# Designing a minibinder against UPF0260 protein CPS_3515

The target is the bacterial UPF0260 protein CPS_3515.

Target sequence: MIDKNTQENPFWQTKSLAEMTRPEWESLCDGCAKCCLNKFIDDEDTDDDSELLPTDHIKEGEHIFYSNIACHLLNEKSCQCSKYEQRTTLVPDCVRLTQENIDAVFFMPPSCTYRRLQEGRGMPSWHPLLHKGKKSAMHKAGMSVRGKIVKDNEVSIENFEDHIVIWPLNDID

Starting binder sequence: QKKLSEEDEKRIRKRLIQIIEIAGYVFGEEAKEFIKNLKKLLKNDKIDVELLLSYLQKYSKDFKGSKIIRRLIKKIIEILIAR

Predicted starting complex, target first:
Amino acid sequence: MIDKNTQENPFWQTKSLAEMTRPEWESLCDGCAKCCLNKFIDDEDTDDDSELLPTDHIKEGEHIFYSNIACHLLNEKSCQCSKYEQRTTLVPDCVRLTQENIDAVFFMPPSCTYRRLQEGRGMPSWHPLLHKGKKSAMHKAGMSVRGKIVKDNEVSIENFEDHIVIWPLNDID
Amino acid sequence: QKKLSEEDEKRIRKRLIQIIEIAGYVFGEEAKEFIKNLKKLLKNDKIDVELLLSYLQKYSKDFKGSKIIRRLIKKIIEILIAR
């Protein structure tokens, strides 16, 4: 039985992302799979798909947008996705976030726990770590891809615009 | 001028909803009037094609900051002109 009067100091409140152990780091992934959605940069002033660096290519007036298209082999925990040819500028291929490339959090959805912590926005109340490892609170809050995606092998490239969605950008807690 | 098929009506409504959501996210208060007019148009049982075209032409220059919105508008115009 946990003593109700004991205040807990969880590692995500006391450590930076770089200071975490590998098991602590891995436990932060909520398994939402939003980062495996096809994504792209929307910008008026450029049609150029030039090389991007995680932090240097997001300029004022640029927005990362998502489609509801996911790799047909998507594993919700591994965030694995296949490349999908787009008519608009593409954000770089699926970037696996690691402790060695923490700056890449800026390419993650606003609700991503790694991004929230790096930006000082705290652990979201629906996070599995706050629910005995269960994802049900996350799914109920609408913060995962469950029930909202189409597979990339079911989509015609000519209809890409039909799949542009806003819901991946939500960060409601 | 031809009336929209039931299928084209559904496609245009879906895209207008997308445009409303994206314009609200990207432009916020600047898109308030545009969004209000589109929502008003969506309340009708049938889309007023001439009114829709006039709104899309009136506001298209105001959305220079979003290639996505311009592409969605183009897809709507293609439906309206093609049939």

Every structure, gain, loss and neutral effect described here was computed rather than measured.

## 1. K14R and V26L

With K14R and V26L, both in the binder's first helix, the modelled interface improved. Lys14 had only grazed the target's Asp162, whereas arginine formed a salt bridge with it. Leu26 kept valine's contact with target Phe65 and also reached His63. Either gain in reach may have helped, and this candidate became the template.

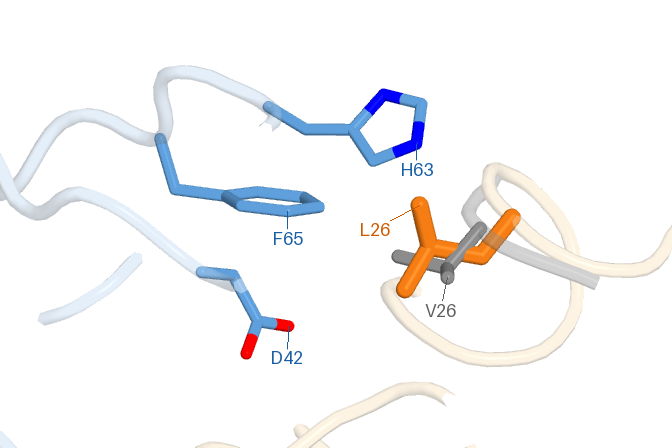
V26L beside target Asp42, His63 and Phe65, with the old side chain gray, the new one orange and target residues blue. Only one of the repeated predictions is pictured each time, with dashes for its possible hydrogen bonds; the description keeps to bonds found in a majority of the models.

## 2. K67R and I68M

The pair K67R and I68M, in helix 4, was computed to be unfavorable. Both positions kept their backbone hydrogen bonds to the target's Asp42, and arginine preserved the salt bridge to Asp43. Methionine traded target Phe65 for Phe40, perhaps fitting less snugly than branched isoleucine. The template stayed.

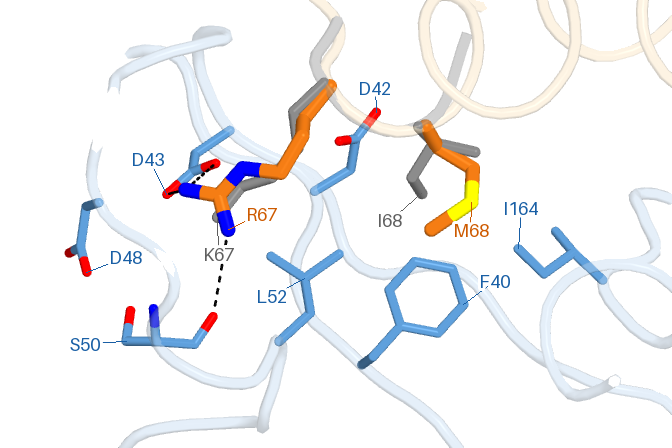
K67R and I68M near target Phe40, Asp42, Asp43 and Ile164.

## 3. S66M

S66M made the modelled interface deteriorate sharply, and was dropped. Ser66, in the loop before helix 4, had hydrogen-bonded to the target's Asp42. Methionine is bulkier and lacks the hydroxyl, and the binder could no longer be placed reliably, suggesting that this small polar residue anchored it.

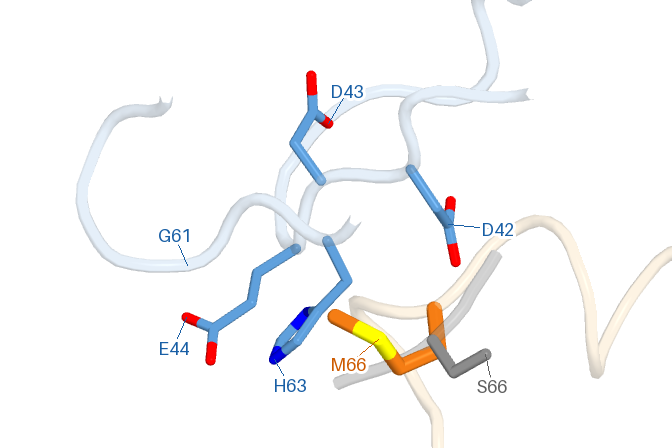
S66M near target Asp42, Asp43 and Glu44.

## 4. R15Q and L26V

Combining R15Q with the reversion L26V was computed to be unfavorable. Neutral glutamine gave up Arg15's salt bridge to the target's Asp162, while the shorter valine fell short of target His63. Either loss could explain the decline, and the template kept Arg15 and Leu26.

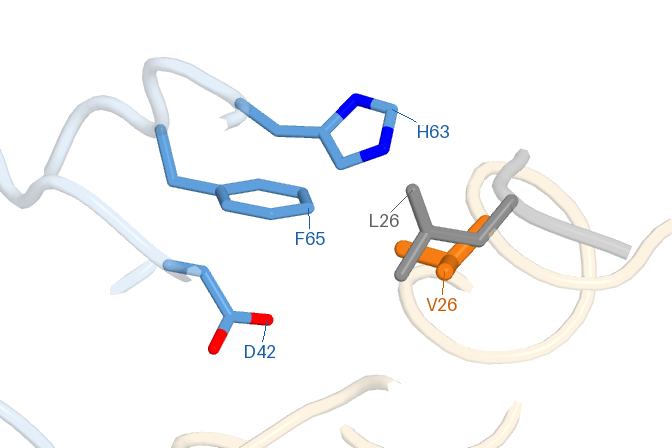
L26V beside target Asp42, His63 and Phe65.

## 5. R15K and Y25L

The modelled interface deteriorated with R15K and Y25L, and neither was kept. Lysine maintained the salt bridge to target Asp162. Tyr25, in helix 1, had spanned the target's Phe65, Ile166 and Leu169, but leucine reached only Phe65. Losing the broad ring was the likelier cause, though it was not tested alone.

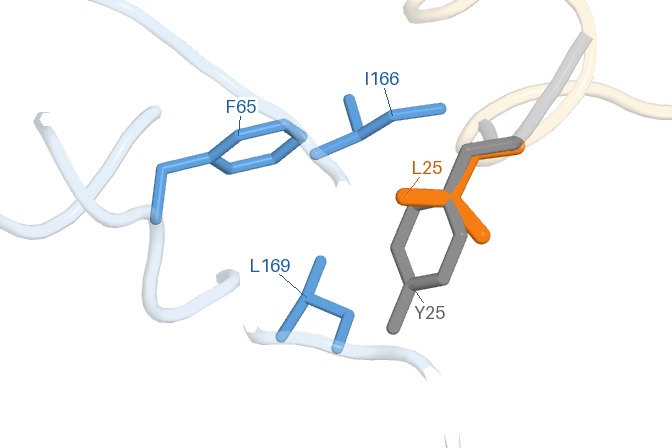
Y25L against target Phe65, Ile166 and Leu169.

## 6. S66K and K67P

Together, S66K and K67P were computed to be unfavorable, leaving the template in place. Lys66 lost serine's hydrogen bond to the target's Asp42. Proline, having neither a backbone NH nor a charge, replaced Lys67's hydrogen bonds and salt bridge at target Asp42 and Asp43 with simple packing, probably a poor exchange on an acidic surface.

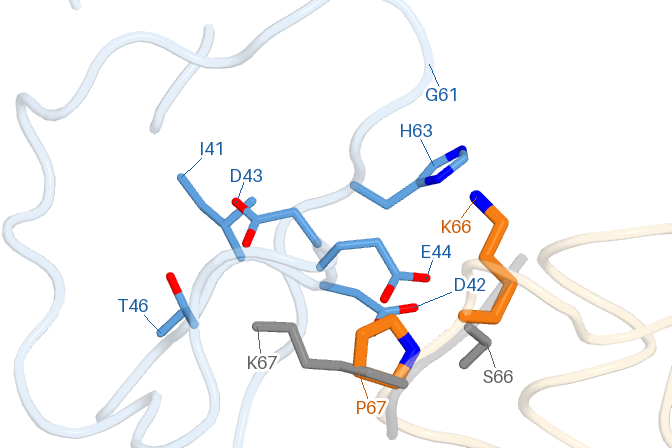
S66K and K67P near target Asp42, Asp43, Glu44 and His63.

## 7. F34S and G65Q

F34S and G65Q left the modelled interface essentially unchanged. Position 34, in helix 2, had no lasting target contact with either side chain, and loop position 65 only brushed the target's Asp43 and Glu44 before and after. Neither mutation was carried forward.

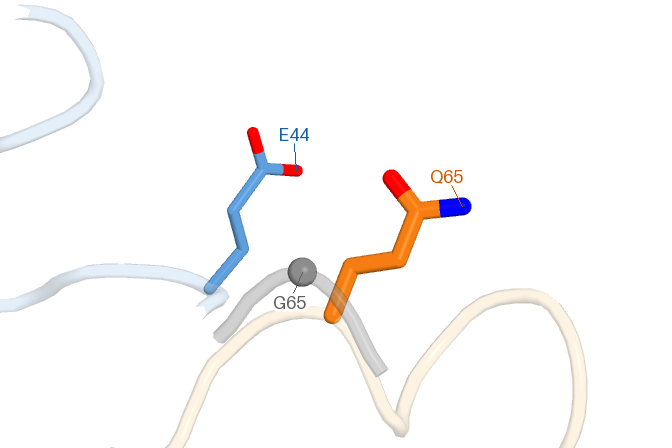
G65Q near target Glu44.

## 8. F27Y and L52A

The candidate carrying F27Y and L52A was computed to be favorable and became the template. In helix 1, tyrosine came just within reach of the target's Glu44, where phenylalanine had made no regular contact. Position 52, in helix 3, stayed off the interface. The new hydroxyl may have helped, but so faint a contact does not explain the gain.

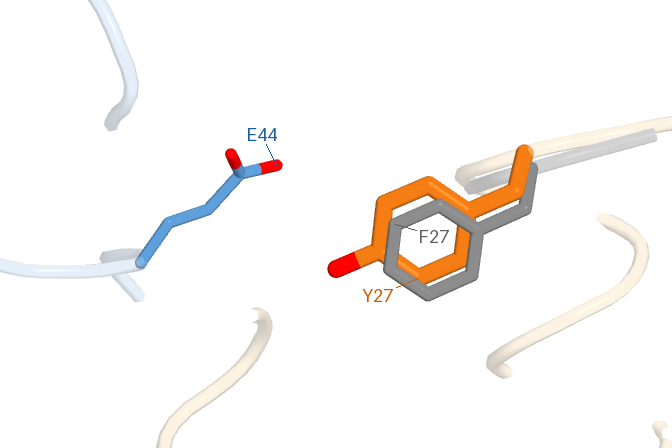
F27Y near target Glu44.

## 9. S66P and K75R

Under S66P and K75R, the modelled interface deteriorated, so both were discarded. Arginine retained Lys75's salt bridge from helix 4 to the target's Glu161. Proline rested against target Glu44 but lost the hydrogen bond to Asp42, and the neighboring Lys67 lost its salt bridge to target Asp43. Disturbance of the binder's loop was the more plausible cause.

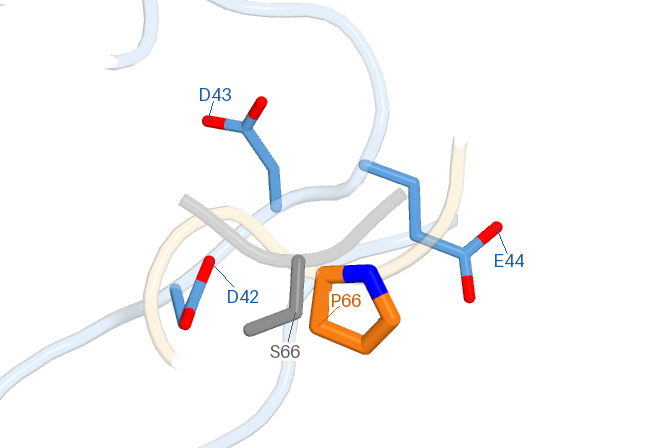
S66P beside target Asp42, Asp43 and Glu44.

## 10. K75W

On its own, K75W was computed to be unfavorable. Tryptophan gave up the salt bridge to the target's Glu161 and found no stable contact instead, while binder Ile68 lost touch with target Ile164. Positive charge appeared to suit this position better than aromatic bulk, and Lys75 stayed.

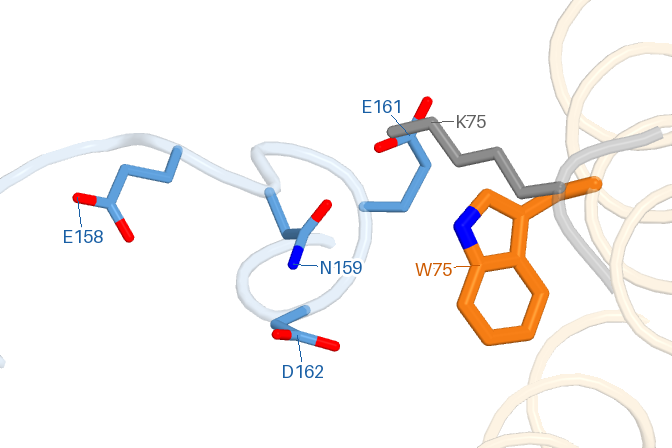
K75W near target Glu158, Glu161 and Asp162.

## 11. Q18G

The computed effect of Q18G was roughly neutral, and the template was retained. Gln18, in helix 1, had hydrogen-bonded to the target backbone at Glu161, Asp162 and Ile164. Glycine lost these bonds, while binder Arg15 and Ile22 gained packing against target Asp162 and Ile164, respectively. Glutamine's bonds may have barely repaid the cost of shedding water.

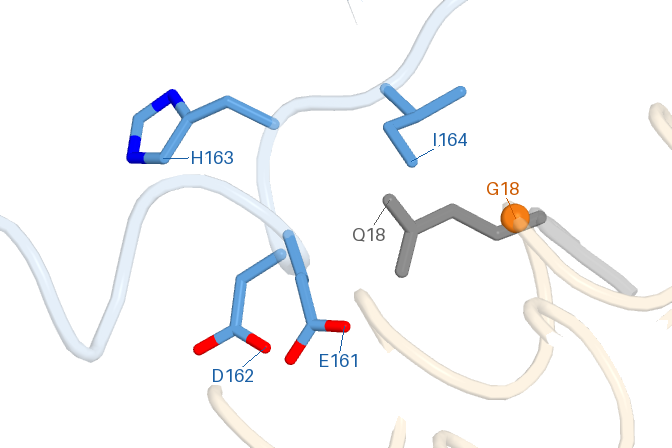
Q18G facing target Glu161, Asp162 and Ile164.

## 12. Y25L and K64E

Y25L with K64E caused a large deterioration in the modelled interface and was rejected. Leucine again lost the target's Ile166 and Leu169. Glu64, in the binder's loop, lost lysine's faint contact with target Glu44, and the binder shifted position. Charge repulsion from the acidic target loop may have compounded the lost packing.

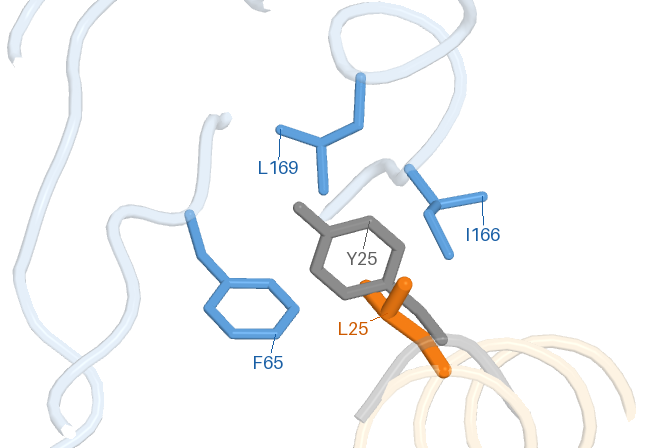
Y25L alongside target Phe65, Ile166 and Leu169.

## 13. Q18V

Q18V improved the modelled interface and entered the template. Valine replaced glutamine's hydrogen bonds with packing against the target's Asp162 and Ile164. Binder Arg15 and Ile22 gained the same contacts as with glycine, which had brought no benefit, so valine's own nonpolar packing probably made the difference.

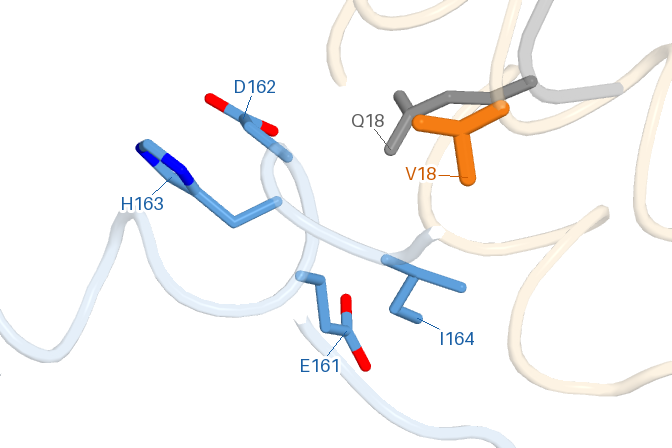
Q18V facing target Glu161, Asp162 and Ile164.

## 14. I68M and R71A

I68M paired with R71A was computed to be strongly unfavorable, and the template stood. Methionine added contacts with the target's Phe40 and Phe65, but alanine removed Arg71's salt bridge from helix 4 to target Glu161. The lost charge pair was a likely cause, although Met68 had also appeared in an earlier unfavorable candidate.

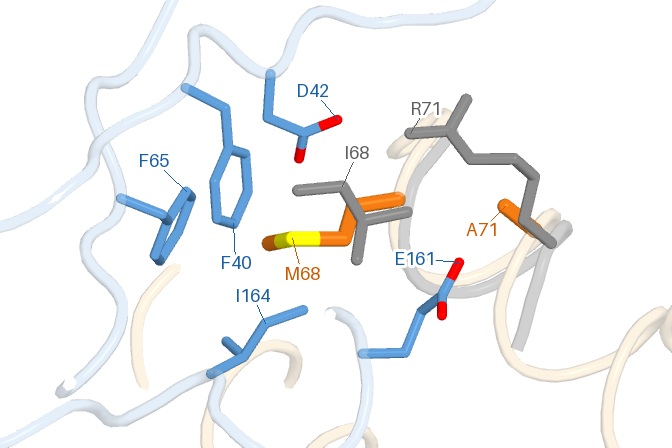
I68M and R71A near target Phe40, Phe65, Glu161 and Ile164.

## 15. V18A

The modelled interface deteriorated when V18A was introduced. Alanine only skimmed the target's Asp162 and Ile164, against which valine had packed, and new contacts elsewhere did not compensate. Like glycine, it was apparently too small to fill the space, so Val18 remained.

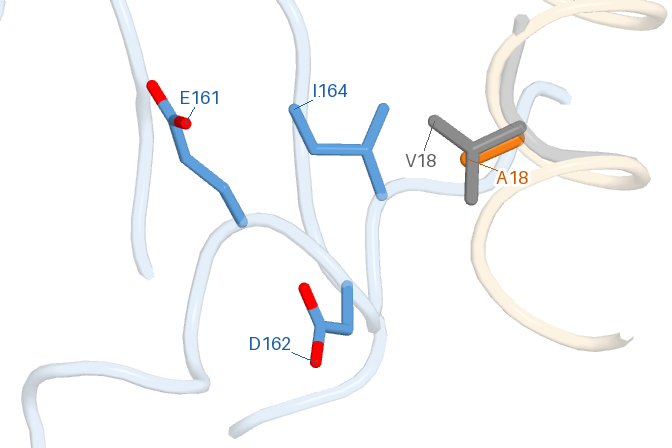
V18A facing target Glu161, Asp162 and Ile164.

## 16. E21F and L72Y

The mutations E21F and L72Y were computed to be highly unfavorable and were not adopted. Phe21, in helix 1, kept glutamate's contact with target Ile166 and added Leu169. Tyr72, in helix 4, hydrogen-bonded to the backbone of target Glu161, which leucine had hardly touched. However, the binder moved, its Tyr25 losing target Leu169 and its Arg14 and Arg15 losing their packing on Asp162. The added bulk may have displaced it.

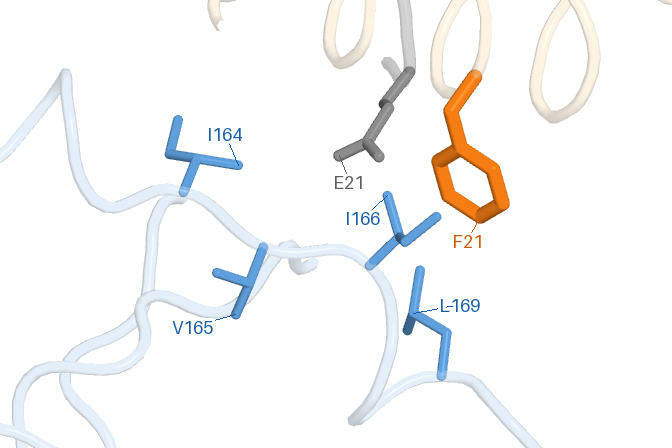
E21F beside target Ile164, Ile166 and Leu169.

## 17. R11Y and E21I

With R11Y and E21I in helix 1, the modelled interface deteriorated markedly, and the template was kept. Tyrosine lost Arg11's marginal contact with the target's Asp162, and isoleucine touched Ile166 as glutamate had. Binder Ile22 and Ile68 both lost target Ile164, but the mutated residues' own contacts did not account for so large a decline.

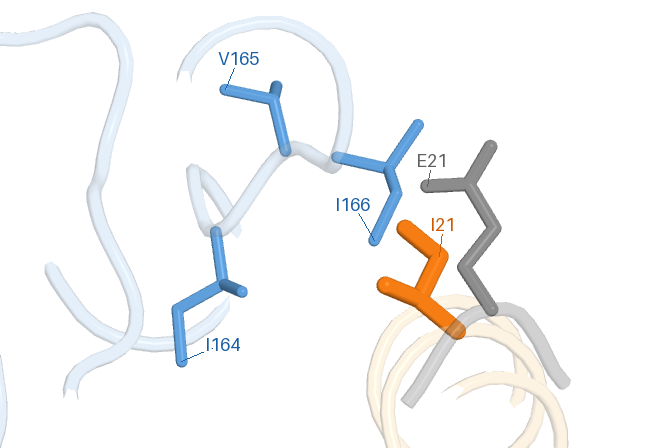
E21I beside target Ile164, Val165 and Ile166.

## The final design

The best design was candidate 13, which carried K14R, Q18V, V26L, F27Y and L52A. Its modelled interface was confidently predicted and greatly improved over the start.

Final binder sequence: QKKLSEEDEKRIRRRLIVIIEIAGYLYGEEAKEFIKNLKKLLKNDKIDVELALSYLQKYSKDFKGSKIIRRLIKKIIEILIAR

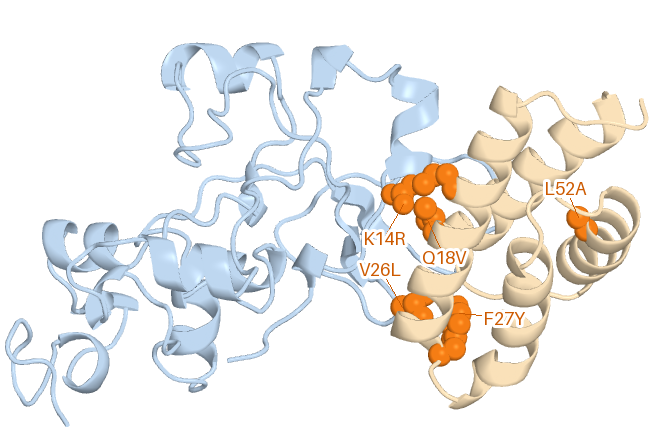
The final complex, with the target pale blue, the binder pale orange and side chains that differ from the start as orange spheres.

## What this target wants

The predictions favor nonpolar packing flanked by positive charge. On the binder, Val18, Ile22 and Ile68 met the target's Ile164, while Ile22, Tyr25 and Leu26 covered its Phe65. Position 18 did best with a compact branched side chain. The designs that fared best also had an aromatic ring at 25 and leucine at 26, although these were only tested alongside other mutations.

Around this patch, the predictions favor basic binder residues: Arg14 and Arg15 at target Asp162, and Arg71 and Lys75 at Glu161. Target Asp42 was best served by the small hydroxyl-bearing Ser66 and the backbone of Lys67 and Ile68. In the final model, binder Tyr27 also hydrogen-bonded to target Glu44, and binder Arg70 paired with target Asp47.

The predictions argue against replacing Ser66, shrinking Val18 or removing the charge at 75. Paired mutations also suggest avoiding neutral residues at 15 and 71, proline at 67, methionine at 68, an acid at 64 and hydrophobic replacements for Glu21.